Designing an antibody against PduM

The target is PduM, a microcompartment protein from Enterobacteriaceae.

Target sequence: MNGERLQHVIEEVISRLQQRAQSSATLSVRQLREANLRFLLCQYSTLRILQVDLPLLEQIARRDSSDNTAAIIHEALAWGACIQLSVQHQLLSALPVTRLARLPLAFCDERGQPVILHPARLLSYADVARLRGETLVLSRRCVVTALAHDAASSRHIQLITQE

The site spans a helix bearing Q18 and Q22, strands carrying T26 and R48, and a loop around R111.

The starting binder is an antibody Fv: VH: QVQLVQSGAEVKKPGASVKVSCKAFGYTSTDDFTHWVRQAPGQGLEWVGWISMDKDVTNYAQKFQGRVTMTRDTSISTAYMELSRLRSDDTAVYYCARQPQLRKSFRPDEYWGQGTMVTVSS VL: DIQMTQSPSSVSASVGDRVTIACRASQSNLNELNWYQQRPGKAPQLLIYANVMLQSGVPSRFSGSGSGTDFTLTINSLQPEDFATYYCQQLVGNLRTFGGGTKLEIK

Structure prediction before any mutation:
């Protein structure tokens, strides 16, 4: 392989990586189980998984390899994929916030509204000031400062507490 | 608030080229993409292609390959679509639509221009 | 080449009716399908993305369903502002294709 041919191959690989970086796919949990993960990740850098329920979230949080879907999600993370989990809004108060927040996962509700997990025991003004309209799920017994509360209210940020 | 303003209506002869601009206002991000969509009078929507604003990567519908060129100037937040070798069936309203790069939510907040009428007649 | 077949091409309905609009894709697709609404004289607006996700500000009477090659937009309890033309759009990789449109008219 001469230098011109090697340079052409390198340029083609770079072009494909740039196109992939701008590509995302949305899958149901069933579609994810049935998919060839390597084939998906060659085409898409970002996956949204629809309607993830609490049992699956718990298994993801534990890294429970007995569930095929949780294992697939952890494999995708290991390959560097961006993973977003769509969770019904009414389930947000029951999330295992501290464990899930340790994983490089993004969350949204059923309308695509961004959901931010806040595992710390304190919510300060600085935490809220960078947000615009997201839903913020607080860890158990998180203390919210008066300034943070006021900033969330004025920015229409919903605060969801754990039970 | 985000607003897309397109260049004014154009009347062209067959064989000529047209370049339509789409300038964004109230938009601070450069890592998004601009779609171009056209609609002939009384007809449906037809996707022409898109351009990434930060990476200058383009993707065109096969029908327009070889005739369309999309460019951008990020310093003035403006995207361009040039269509060459115009024919009478290129007469349409040309829309731009701009989608900010999704934060980790992947929600596609889309903003549309007002449309640019391009008329191709002899 | 990606082809989208949208049916019906037009439908007449009354306020309060339930309406369904179908799209069939020439290729199997995940959930990479959008629905657009276009009112007369206006630019199109995104209504539903990723098959089932409602765009911000879209009322819950709108819903998307289906998978693979067959997709449906449903409007429950039609309102006067819903009389418009609806387009599906399939996304395959970086390419997009609109369906032919469905004009929803007042009966």

Binder residues are marked heavy or light, and all others are the target's. Numbering is sequential along each chain. Every structure and binding verdict here comes from computation, not measurement. Each design builds on the best design so far.

Problem. Light M53, in CDR-L2, rests against target E110 and R111. In the computational model, does light M53R tighten or loosen the complex?

Solution. It loosens the modelled complex, and no reliable pose emerges. A positive charge beside target R111 may be repelled.

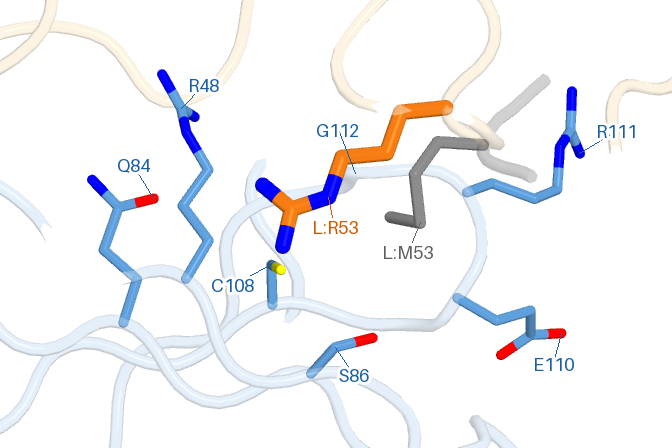
Light M53R near target R48, E110 and R111, with the old side chain gray, the new one orange and the target blue. Each close-up shows one of several predicted models, with close polar atoms joined by dashes; only those that persist from model to model count as bonds in the text.

Problem. Heavy R103, in CDR-H3, has no lasting target contact. Can heavy R103M be regarded as beneficial for engagement?

Solution. No, it is predicted to be detrimental. The pose becomes uncertain, and the contacts do not explain why.

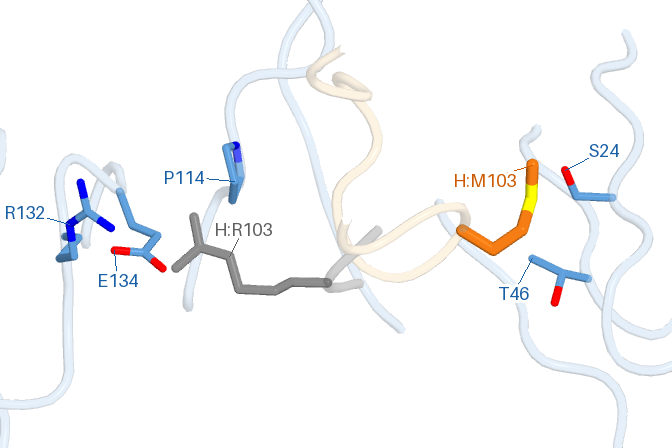
Heavy R103M, overlaid near target S24, T46 and E134.

Problem. Light Y49, in the framework, hydrogen-bonds to the backbone of target R111. Explain whether light Y49A gains or loses affinity.

Solution. It loses much predicted affinity and finds no dependable pose. Alanine has neither ring nor hydroxyl, so it probably leaves a gap beside the target loop.

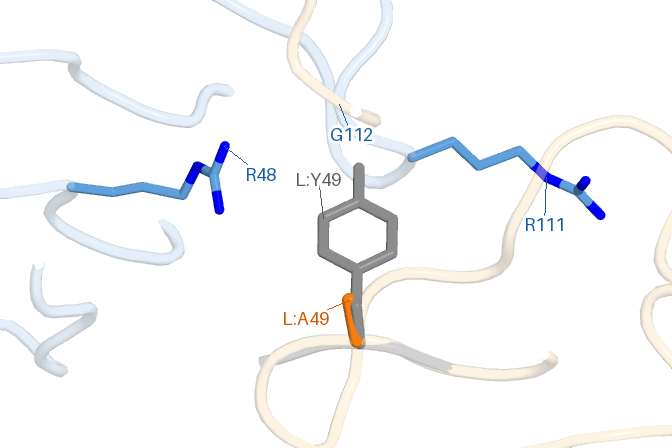
Light Y49A, overlaid near target R48, R111 and G112.

Problem. Heavy R107, in CDR-H3, lies against target G112 and hydrogen-bonds to Q113. Does heavy R107H tighten or loosen the complex?

Solution. It loosens the computed complex, leaving the placement unclear. Histidine may be too short to reach the loop as arginine does.

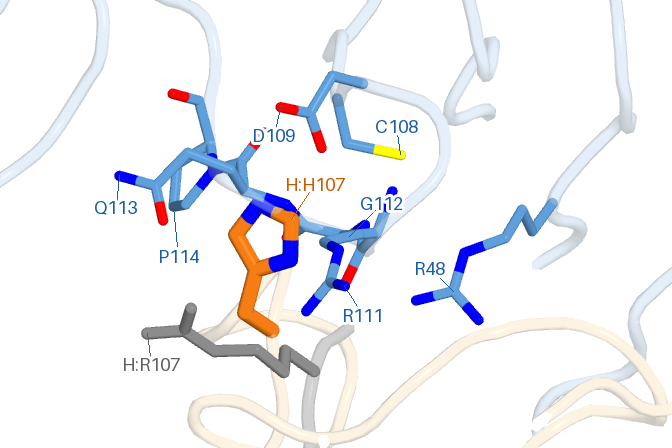
Heavy R107H, overlaid near target G112, Q113 and P114.

Problem. Light L30, in CDR-L1, only grazes target A25, T26, L27, Q31 and L40. Is light L30I beneficial for engagement?

Solution. Yes, it is predicted to help and is carried forward. The isoleucine merely brushes target Y44, but target R48 gains a salt bridge to light E32 and packing from light Y49 and A50. Heavy R107 loses its bond to Q113, and light N31 its bond and packing with T26. Branching nearer the backbone may reseat CDR-L1, making the benefit indirect.

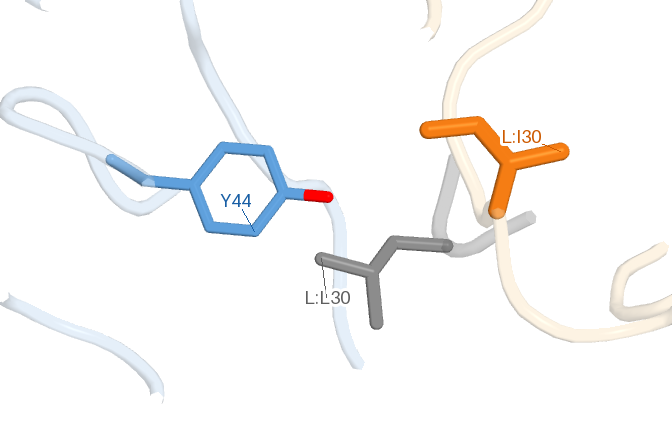
Light L30I, overlaid near target Y44.

Problem. Heavy K55, in CDR-H2, leans on target Q18, and heavy R107 now meets P114. Explain whether heavy K55N/R107F gains or loses affinity.

Solution. Predicted affinity falls sharply, with no trustworthy pose. Both edits remove long, positive side chains that may suit these exposed surfaces, but their effects cannot be separated.

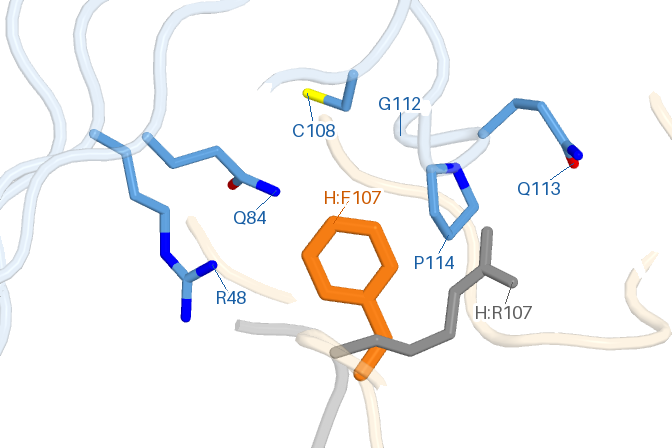
Heavy R107F, overlaid near target G112, Q113 and P114.

Problem. Heavy F33, in CDR-H1, presses on target Q22, while light N51, in CDR-L2, skims T26. Does heavy F33V/light N51D tighten or loosen the complex?

Solution. It greatly loosens the modelled complex, and the pose is unresolved. Valine may cover the helix poorly, or aspartate may bring an unwelcome charge.

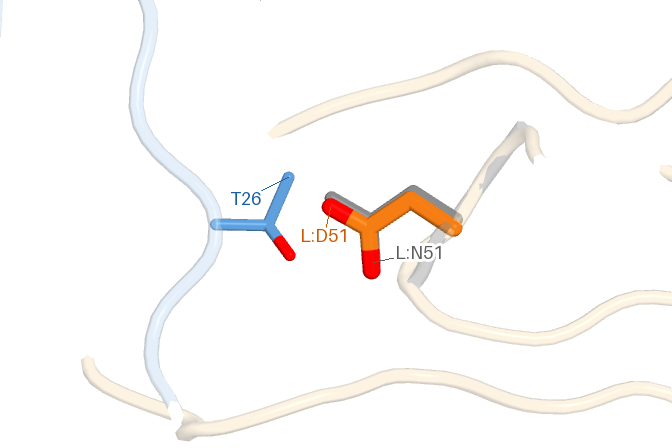
Light N51D, overlaid near target T26.

Problem. Light N31, in CDR-L1, now has only faint contact with target T26. Can light M at this position, the edit N31M, be regarded as beneficial?

Solution. No, it is predicted to be highly detrimental. The methionine's backbone hydrogen-bonds to target Q31, and the binder shifts. Heavy S52, K55 and V57 settle against target Q22, while heavy F106 leaves target T46, C82 and I83. Losing that aromatic packing on the strands probably outweighs the gains.

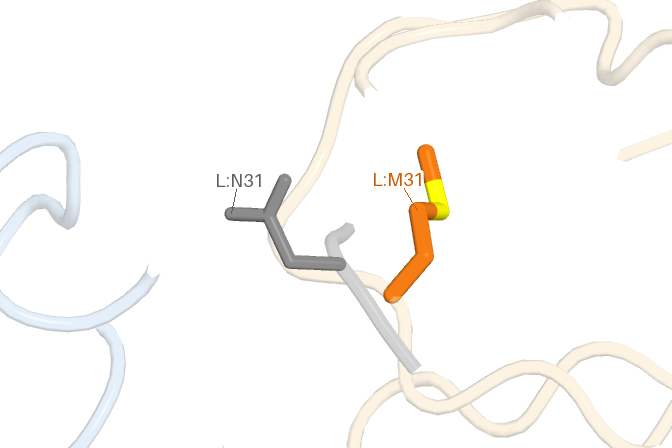
Light N31M, with no target residue close enough to draw.

Problem. Heavy L102, in CDR-H3, sits against target Q22, and light N51 still skims T26. Explain whether heavy L102R/light N51H gains or loses affinity compared with the best design so far.

Solution. It gains predicted affinity, and both edits are kept. The arginine finds no steady partner, while the histidine packs against target T26. Light I30 gains a backbone-to-backbone hydrogen bond with T26, and light N31 bonds to and packs against Y44. Hydrogen bonds from light E32 to T26 and light R96 to the Q22 backbone disappear. The histidine ring may help seat the light chain on the strand, though neither edit is tested alone.

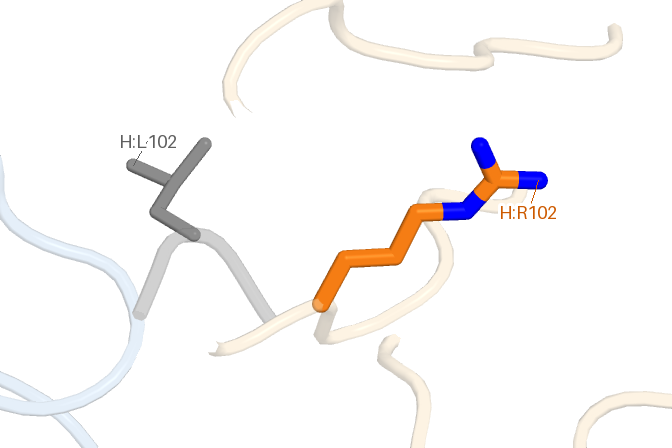
Heavy L102R, with no target residue close enough to draw.

Problem. Heavy H35, in CDR-H1, grazes target Q22, and light M53 now nestles among target R48, C108, R111 and G112. Does heavy H35L/light M53L tighten or loosen the complex?

Solution. It loosens the computed complex considerably. Heavy L35 makes no stable contact, and light L53 keeps only C108 and G112. Packing is also lost between heavy F33 and Q18, heavy F106 and I83, and light E32 and S24. Branched leucine may fit less well than flexible methionine, but removing a polar group near Q22 could matter too.

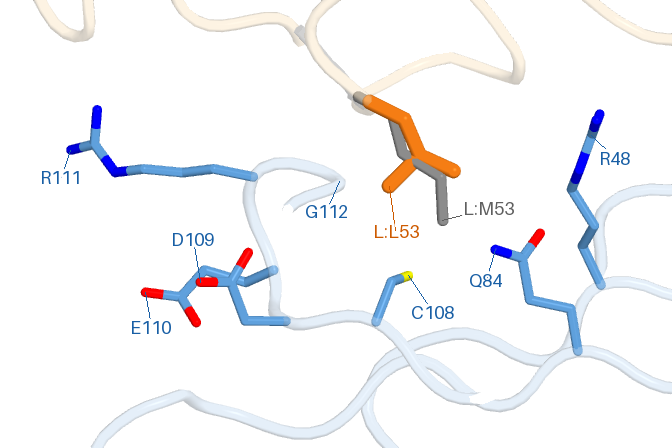
Light M53L with target R48, C108, R111 and G112.

Problem. Heavy W50, in CDR-H2, covers target Q18, Q19 and Q22, while light G93, in CDR-L3, brushes Q19. Is heavy W50L/light G93Y beneficial?

Solution. No, predicted binding is far weaker. The leucine hardly reaches Q22, the tyrosine holds no contact, and light N94 stops packing against Q19. Losing tryptophan's broad face is a plausible cause, although replacing glycine may also strain its loop.

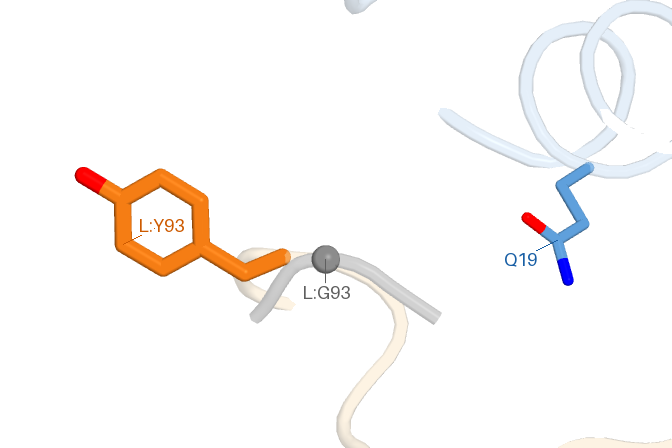
Light G93Y with target Q19.

Problem. Heavy F33 now lies across target Q18 and Q22. Explain whether heavy F33Y gains or loses affinity.

Solution. It loses a great deal of predicted affinity and yields no convincing pose. Tyrosine adds only a hydroxyl, which may lack room or a bonding partner here.

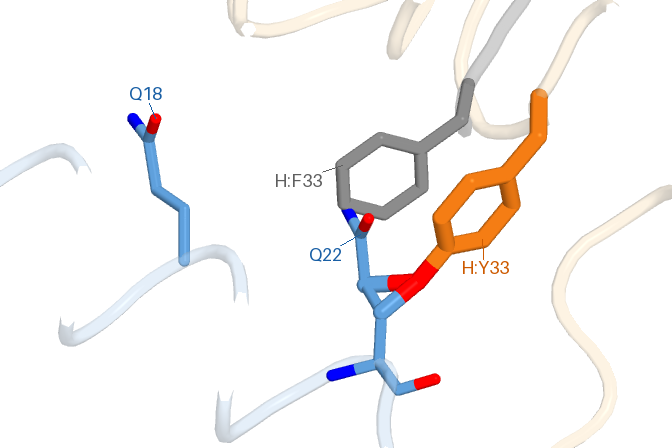
Heavy F33Y with target Q18 and Q22.

Problem. Light E32, in CDR-L1, packs against and hydrogen-bonds to target S24, and forms a salt bridge with R48. Does light E32D tighten or loosen the complex?

Solution. It tightens the modelled complex and is retained. Aspartate keeps the salt bridge and S24 packing, pairs backbone to backbone with S24, and hydrogen-bonds to both the backbone and side chain of T26. Light L91 gains packing against Q22, while light R96 loses a bond to it. The shorter acid probably lets the loop approach the strand without giving up its charge.

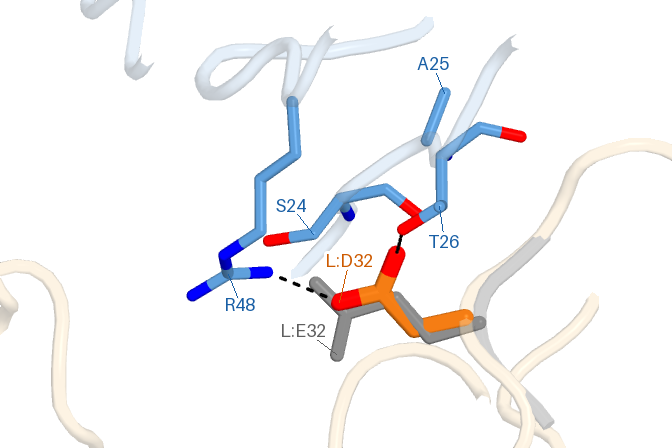
Light E32D with target S24, T26 and R48.

Problem. Heavy Q101, in CDR-H3, just reaches target A21. Can heavy Q101F be regarded as beneficial?

Solution. No, it makes little predicted difference and is not kept. The ring finds no lasting contact, suggesting that this side chain contributes little.

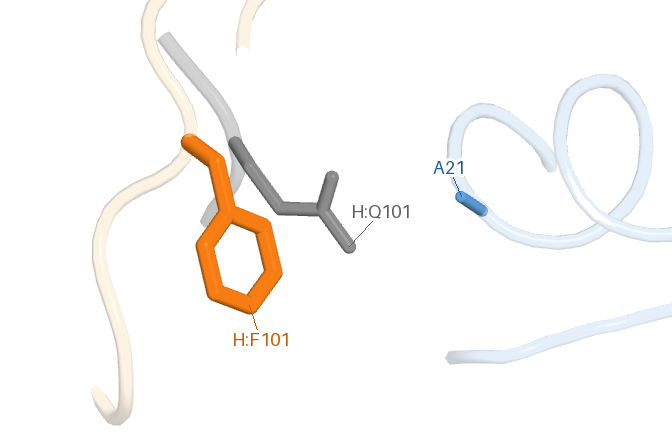
Heavy Q101F with target A21.

The best design overall carries heavy L102R and light L30I/E32D/N51H. It is predicted to bind far better than the start, with a confidently modelled interface.

Final sequence: VH: QVQLVQSGAEVKKPGASVKVSCKAFGYTSTDDFTHWVRQAPGQGLEWVGWISMDKDVTNYAQKFQGRVTMTRDTSISTAYMELSRLRSDDTAVYYCARQPQRRKSFRPDEYWGQGTMVTVSS VL: DIQMTQSPSSVSASVGDRVTIACRASQSNINDLNWYQQRPGKAPQLLIYAHVMLQSGVPSRFSGSGSGTDFTLTINSLQPEDFATYYCQQLVGNLRTFGGGTKLEIK

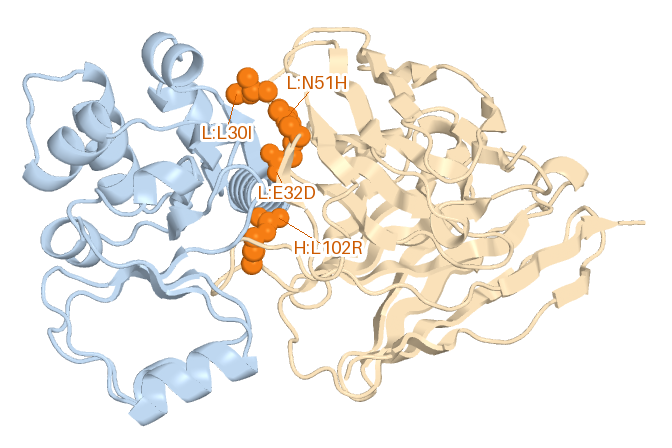
The final complex, with the target pale blue, the binder pale orange and the changed side chains as orange spheres.

Along the target's S24 to L27 strand, the predictions favor a closely fitted CDR-L1: isoleucine at light 30, asparagine at light 31 to bond with Y44, and a short acid at light 32 to join T26 and R48. Light H51 adds packing, though its benefit is seen only alongside heavy L102R.

Around target R48 and the R111 loop, they favor aromatic light Y49, flexible, uncharged light M53 and long, polar heavy R107. Heavy F33 and W50 lay aromatic faces on the glutamine-rich helix. Heavy F106, never itself edited, covers the strands around target T46 and I83.

The predictions argue against arginine at light 53, alanine at light 49, methionine at light 31, histidine at heavy 107 and an added hydroxyl at heavy 33. Shrinking the helix-facing aromatics also looks risky, though that evidence comes from paired edits. Even heavy R103, with no steady contact, is better kept than swapped for methionine.